# Tuning a minibinder against ribosomal protein uS15

The target is small ribosomal subunit protein uS15 from *Endomicrobium trichonymphae*.

Target sequence: MTFEKKTVVDQFKVHATDTGSSEVQIAILTTRIKYLSDHFKKFPKDFASRVGFLKMIGQRRQLLDYLKKYNKDSYSSLIKRLYLRK

Starting minibinder: GISPRILRIMRRILRDAQAGRTSLEGFIRSIIRVLREALRDRSATPRQRRLSRLALRQWRRAAEVSQDFPEPDFLHRVLIIMFAGDIEELAQ

Predicted starting complex, target first:
């Protein structure tokens, strides 16, 4: 497994200085979740990575719920950009 | 080792999910139920018992995070892969 994580984080850091915004965190988590889903196609028995996967899903859900409640326009835009669908 | 009956139930749960016959919530609930049976199986090896305990913890977490999940089909497909892996490990 290469260190593509760093490259993805940099791609979603809009301007290096906004690392803590909910939108950036959701984008990072979405990329990690998708990466791990592909990982499990190759290594379905990697129990250690499952803990992190389920934790990240919970974290993203929390942030999405927060964003939806307090900034619907940002939430709607982010959903379209990340292809998150119901 | 773990009872062949329990393994057959697990495989049936997997097949039903792969065929689209179960919901995401129903799939997870059935897995939790059968893993609790596996933990009560006195013929299971210590390794199988540890794996069942670990898997049960993870599947309970999956039940929590799946509530109102925005991509239920995506999560369902990933969880099917995970459960197939659980079955393979428990069948050894």
């Amino acid at each position: 497994m290469t260190f593509e994580k760093k490259t993805v984080v940099d791609q979603f850091k809009v301007h290096a200085t906004d690392t803590g915004s909910s939108e950036v965190q959701i984008a990072i988590l979405t990329t990690r979740i998708k990466y791990l889903s592909d990982h499990f196609k190759k290594f379905p028995k990697d129990f250690a990575s499952r803990v992190g996967f389920l934790k990240m899903i919970g974290q993203r859900r929390q942030l999405l719920d927060y964003l939806k409640k307090y900034n619907k326009d940002s939430y709607s835009s982010l959903i379209k950009r990340l292809y998150l669908r119901k | 080792g773990i009872s062949p009956r329990i393994l057959r139930i697990m495989r049936r749960i997997l097949r039903d999910a792969q065929a689209g016959r179960t919901s995401l919530e129903g799939f997870i609930r059935s897995i939790i139920r059968v893993l609790r049976e596996a933990l009560r199986d006195r013929s299971a090896t210590p390794r199988q018992r540890r794996l069942s305990r670990l898997a049960l913890r993870q599947w309970r977490r999956a039940a929590e995070v799946s509530q109102d999940f925005p991509e239920p089909d995506f999560l369902h497909r990933v969880l099917i892969i995970m459960f197939a892996g659980d079955i393979e490990e428990l069948a050894q």

Every structure and binding outcome here is a model's prediction rather than a measurement.

## Candidate 1: F69Y, P72E, E88W

The binder's loop residue Phe69 rests on target Ile57. In binder helix 4, Pro72 touches target Lys86, and Glu88 forms a salt bridge with target Lys45. The predicted verdict on replacing all three is an impaired binder, so the starting design remains the running best.

Tyr69 adds a hydrogen bond to target Arg60, but Glu72 finds no lasting partner and Trp88 cannot keep the salt bridge. Those losses may outweigh the gain.

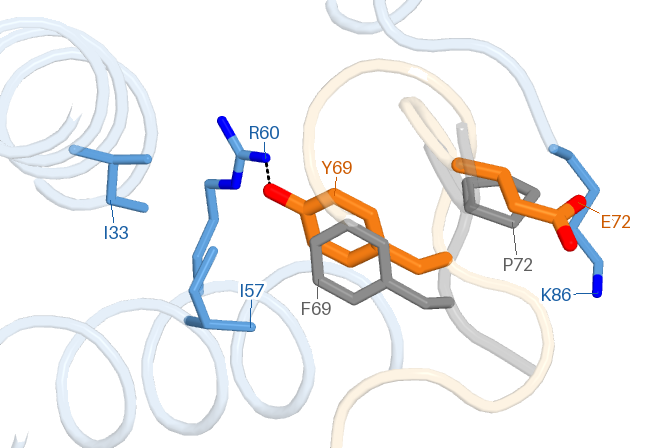
F69Y and P72E, with old side chains in gray, new ones in orange, and target Ile33, Ile57, Arg60 and Lys86 in blue. Dashes in these pictures mark polar contacts in a single prediction; a bond that most other predictions lack is treated as absent in the text.

## Candidate 2: Q58M, E64Y

In binder helix 3, Gln58 lies against target Arg50 and hydrogen-bonds to the backbone of target Phe47, while Glu64's backbone bonds to target Arg61. Here the mutations keep predicted binding about steady, and neither is adopted.

Met58 meets target Arg50 and Val51, Tyr64 only grazes target Arg61, and binder Val65 loses its backbone bond to that arginine. Nonpolar packing may offset the missing hydrogen bonds.

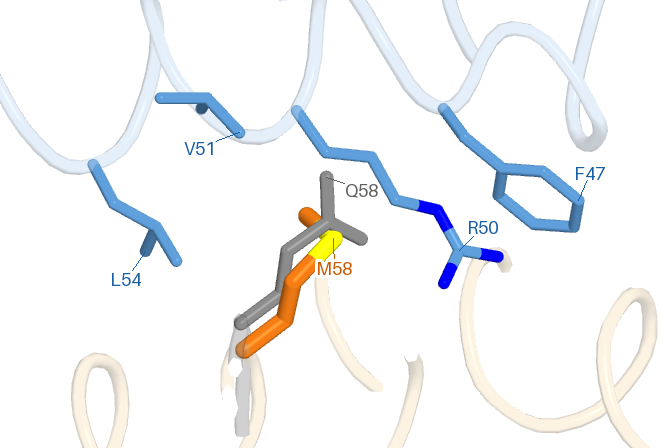
Q58M beside target Phe47, Arg50, Val51 and Leu54.

## Candidate 3: I81R, M82F

On binder helix 4, Ile81 touches target Phe40 and Pro44, and Met82 sits among target Phe40, Arg50 and Phe53. According to the prediction, this variant binds better, and it becomes the running best.

Arg81 moves to target Lys41. Phe82 keeps methionine's partners and its backbone hydrogen bond to target Arg50. A rigid aromatic ring plausibly suits the target's two phenylalanines, though either mutation could be responsible.

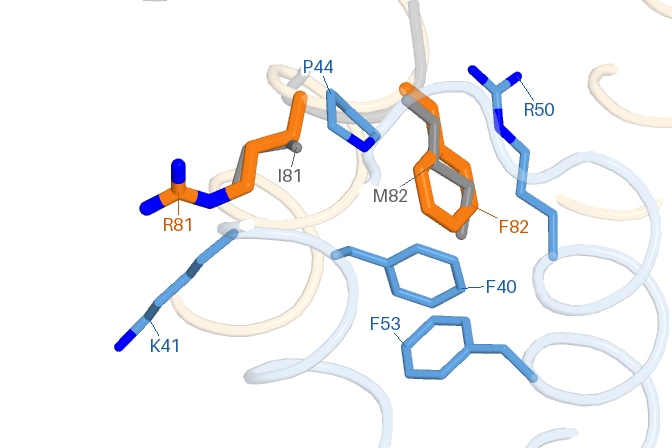
M82F and I81R with target Phe40, Lys41, Pro44, Arg50 and Phe53.

## Candidate 4: V78L, R81I

Binder Val78, which leans on target Phe53, grows to leucine, while Arg81, against target Lys41, reverts to isoleucine. This variant is predicted to be a far weaker binder than the running best and is dropped.

The model cannot place it reliably on the target, leaving no contacts to interpret. Crowding around binder Phe82 is one possibility.

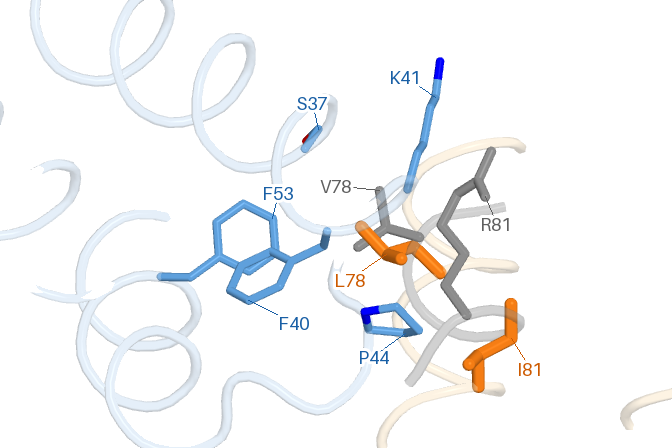
V78L and R81I near target Ser37, Phe40, Lys41 and Phe53.

## Candidate 5: Q67K, F82M

The binder's loop residue Gln67 bonds through its backbone to target Arg61, and Phe82 nestles against target Phe40, Arg50 and Phe53. Put simply, these mutations make the modelled binder stick far less tightly, and both are discarded.

Met82 keeps the same partners, while Lys67 brings a positive charge close to target Arg61. The contacts do not settle the cause, but methionine may fill the aromatic patch less well than a ring.

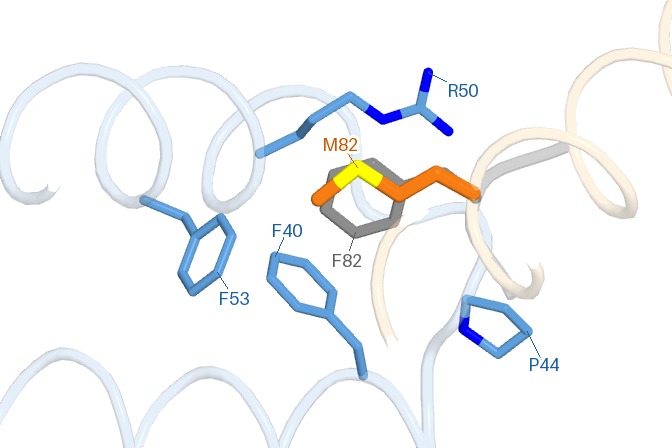
F82M among target Phe40, Pro44, Arg50 and Phe53.

## Candidate 6: V78Y, F82Q

Binder Val78 and Phe82 sit a helical turn apart, and both touch target Phe53. With tyrosine and glutamine installed, the binder is expected to prove far inferior, so the running best stands.

No dependable bound structure emerges. Tyrosine may be too bulky for valine's place, and glutamine's polar amide is probably a poor match for the target's rings.

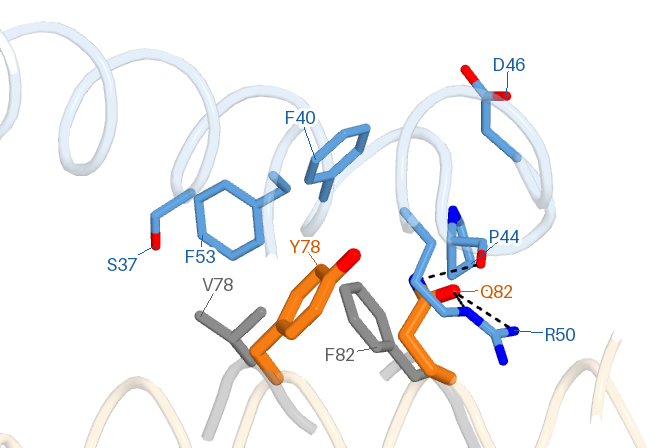
F82Q and V78Y with target Ser37, Phe40, Arg50 and Phe53.

## Candidate 7: P70F, V78K, F82Q

In the binder's loop, Pro70 touches target Leu84 and pairs backbone to backbone with target Arg85, while Val78 and Phe82 cover target Phe53. The computed verdict is a severely impaired binder, and nothing carries forward.

The binding geometry is again uncertain. Putting a charge and an amide against a hydrophobic surface is likely costly, and the effect of P70F cannot be separated out.

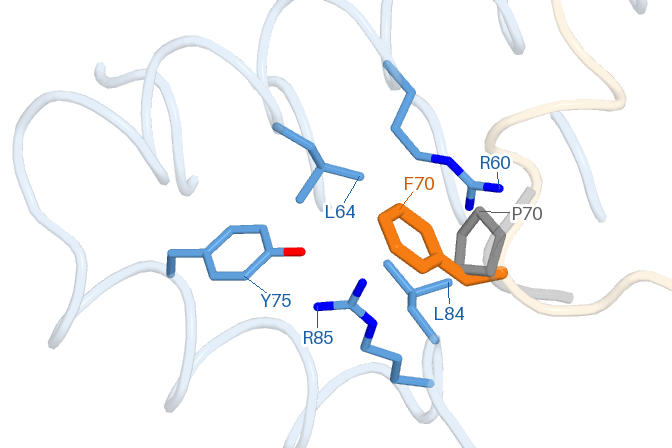
P70F near target Arg60, Leu64, Tyr75, Leu84 and Arg85.

## Candidate 8: R61Q, D86F

The binder's own Arg61, in helix 3, lies on target Leu54, and its Asp86, in helix 4, forms a salt bridge with target Arg50. Here the mutations sharply lower predicted binding and are rejected.

Gln61 still reaches target Leu54, but Phe86 hardly meets target Arg50. Binder Gln58 also loses a hydrogen bond to that arginine, and binder Leu75 leaves target Phe53. Removing the acid probably unsettles the polar network around the arginine.

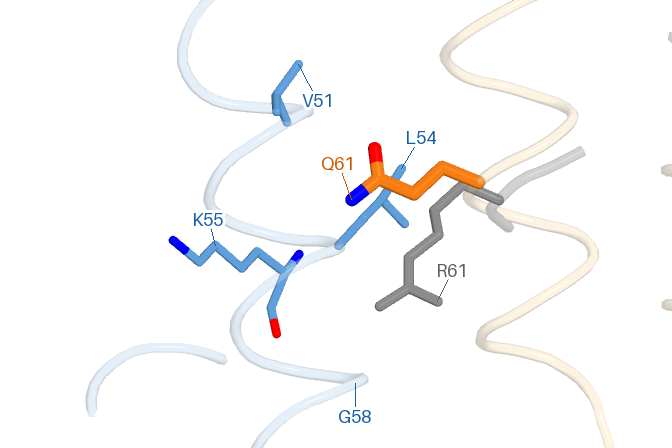
R61Q facing target Val51, Leu54, Lys55 and Gly58.

## Candidate 9: V78M, F82V

Binder Val78, on target Phe53, gets longer, while Phe82, on target Phe40, Arg50 and Phe53, gets smaller. According to the prediction, this variant binds much worse than the running best, which stays.

The model finds no convincing way to dock it. Both replacements are hydrophobic, which suggests that this patch needs a particular shape as well as a greasy surface.

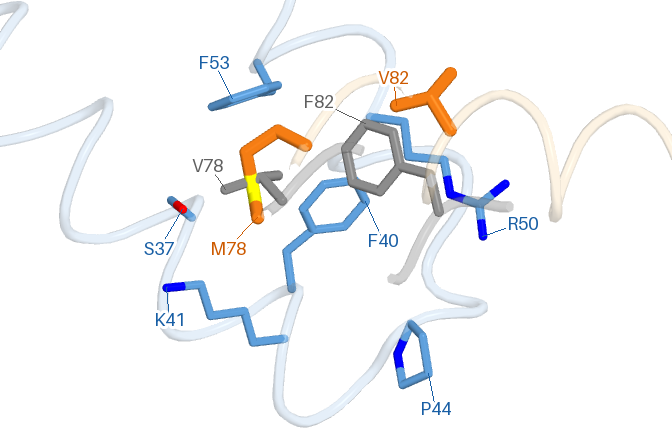
F82V and V78M beside target Ser37, Phe40, Arg50 and Phe53.

## Candidate 10: Q58A, L75I

In the running best, Gln58 hydrogen-bonds to target Arg50, and Leu75 in helix 4 presses on target Phe53. The mutated design is a much weaker binder in the prediction and is set aside.

Ala58 merely brushes target Leu54, and Ile75 shifts to target Ile57. Loosening the hold on target Arg50 and Phe53 together could explain the drop.

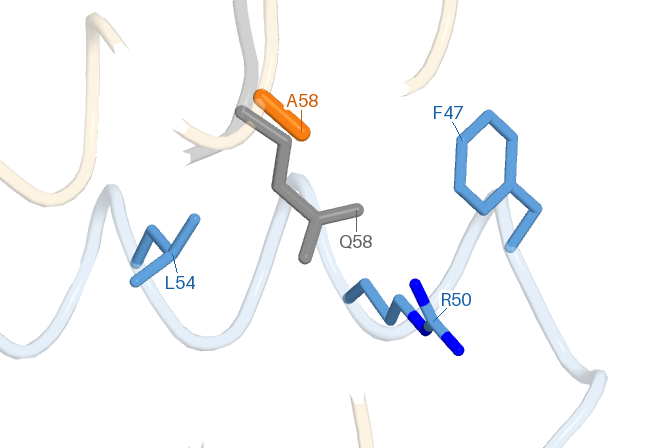
Q58A with target Phe47, Arg50 and Leu54.

## Candidate 11: A55I, Q58M

In binder helix 3, Ala55 has no consistent target contact, while Gln58 bonds to target Arg50. Put simply, the mutated binder is predicted to stick about as before, and the running best is unchanged.

Ile55 stays out of the interface. Met58 gives up the hydrogen bond but lies along target Arg50 and Leu54, again suggesting that packing can compensate here.

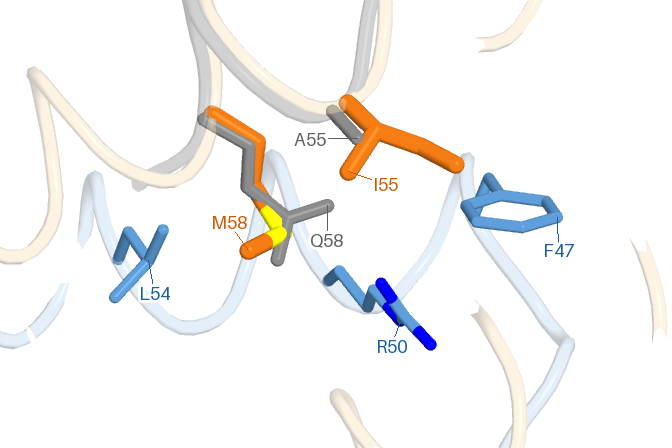
Q58M and A55I with target Phe47, Arg50 and Leu54.

## Candidate 12: A62Q, Q67I, F82V

Binder Ala62 in helix 3 skims target Leu54, Gln67's backbone bonds to target Arg61, and Phe82 occupies the aromatic patch. With all three mutations installed, the binder is expected to be far inferior, and none is kept.

Its placement is too uncertain to read contacts from. The loss of Phe82, shared with several earlier setbacks, is the leading suspect.

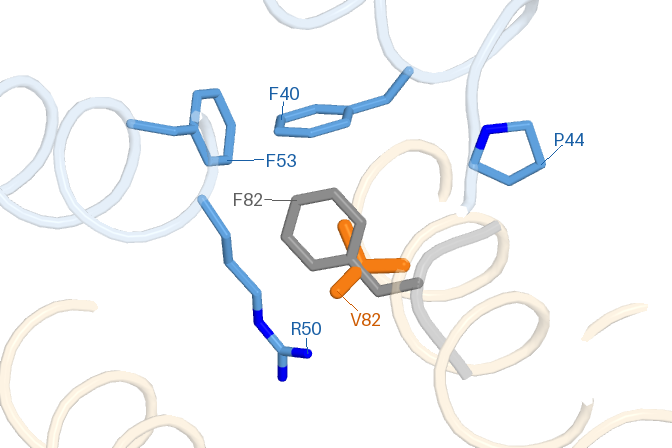
F82V among target Phe40, Pro44, Arg50 and Phe53.

## Candidate 13: R61L, Q67R, P70I

Binder Arg61 rests on target Leu54, Gln67 bonds to target Arg61, and Pro70 meets target Leu84 and Arg85. The predicted verdict is an improved binder, and all three mutations join the running best.

Leu61 stays on target Leu54, now joined by binder Val65. Ile70 reaches target Ile79 as well as Leu84, and its backbone pairs with target Lys86. Arg67 keeps its backbone bond despite the like charge of target Arg61. Broader hydrophobic contact is the likely benefit, though no single mutation can claim it.

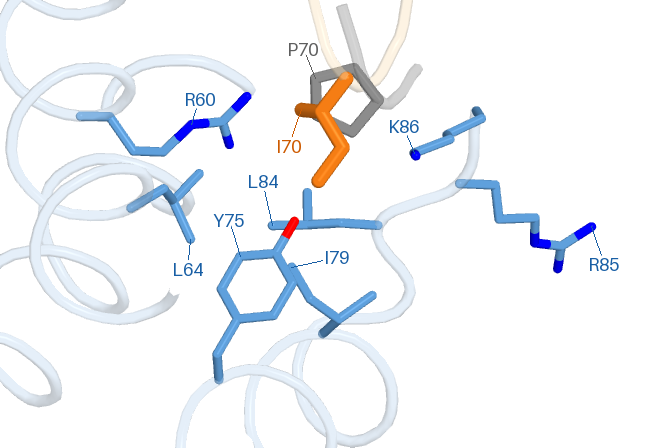
P70I near target Tyr75, Ile79, Leu84, Arg85 and Lys86.

## Candidate 14: F69I, G85A

Binder Phe69 sits on target Ile57, and Gly85 in helix 4 scarcely reaches target Arg50. Here the pair raises predicted binding, giving a new running best.

Ile69 holds on to target Ile57, and Ala85 tucks against target Pro44 and Phe47. Binder Arg81 picks up target Phe40, although Ile70 loses its backbone pairing. Alanine's methyl group may fill a small gap and steady the helix, but F69I could also contribute.

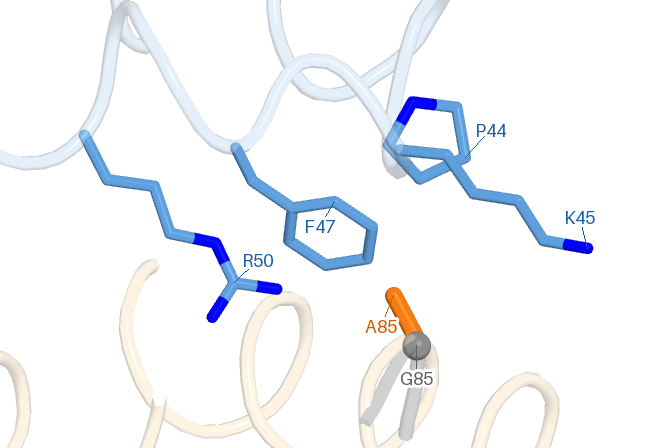
G85A beside target Pro44, Lys45, Phe47 and Arg50.

## Candidate 15: L61M, V78L

Binder Leu61 touches target Leu54, and Val78 touches target Phe53. According to the prediction, lengthening both makes binding worse, so the running best holds.

Met61 adds target Val51 and Lys55, and Leu78 adds target Ser37 and Phe40. Yet binder Leu75 loses target Phe53, and binder Arg81 loses target Phe40. The longer side chains seem to gain contacts at their neighbors' expense.

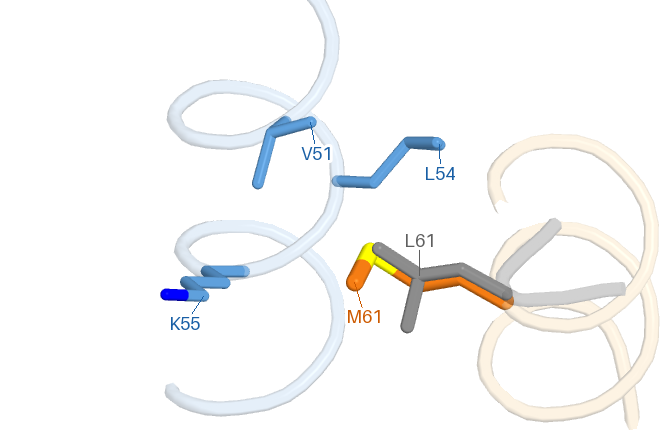
L61M facing target Val51, Leu54 and Lys55.

## Candidate 16: P72S, L75A

Binder Pro72 now has no stable partner, while Leu75 lies against target Phe53. This variant is computed to be a far weaker binder than the running best and is not kept.

Ser72 and Ala75 make only glancing contact, with target Leu84 and Ile57 respectively. Binder Glu64 and Arg67 both lose their backbone bonds to target Arg61. Removing leucine's bulk or proline's rigidity may let the adjoining loop shift.

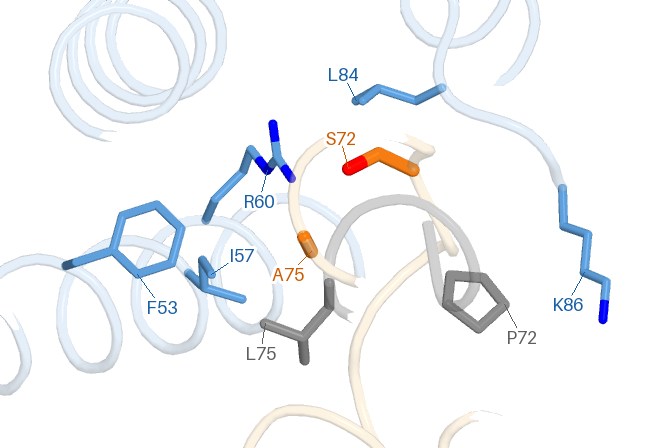
L75A and P72S with target Phe53, Ile57, Arg60, Leu84 and Lys86.

## The final design

The best design is candidate 14, which carries R61L, Q67R, F69I, P70I, I81R, M82F and G85A. It is predicted to bind far better than the start, with a confidently modelled interface.

Final sequence: GISPRILRIMRRILRDAQAGRTSLEGFIRSIIRVLREALRDRSATPRQRRLSRLALRQWRLAAEVSRDIIEPDFLHRVLIRFFAADIEELAQ

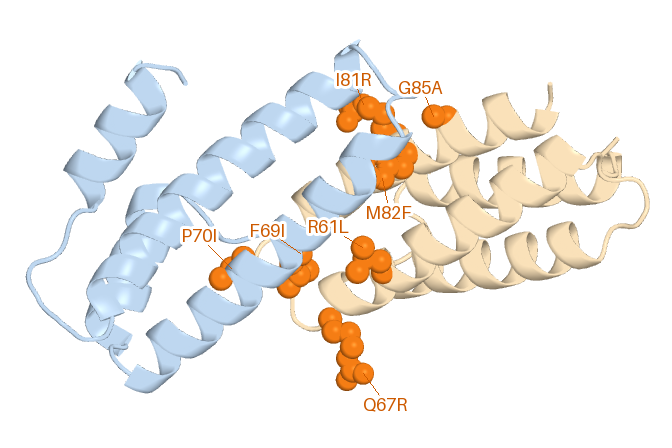
The final complex, with the target in pale blue, the binder in pale orange and side chains that differ from the start as orange spheres.

## What this target wants from a binder

The predictions favor a closely fitted hydrophobic face on binder helix 4, with Leu75, Val78 and Phe82 covering the patch around target Phe40 and Phe53. Every candidate that replaces one of these fares worse, although none changes just one residue. Small Ala85 extends that face to target Pro44 and Phe47. Elsewhere, the favored design uses aliphatic side chains: Leu61 on target Leu54, Ile69 on target Ile57, and Ile70 on target Ile79 and Leu84.

Around this core, binder acids meet the target's positive charges: Asp86 pairs with target Arg50, Glu88 and Glu89 with target Lys45, and Glu71 with target Arg60. Binder position 58 appears to need enough length to reach target Arg50, which glutamine and methionine both supply.

The predictions argue against losing the ring at binder position 82, enlarging Val78, shrinking or reshaping Leu75, and trading salt bridges for bulky aromatics. Extra contact seems to help only when it leaves the central packing in place.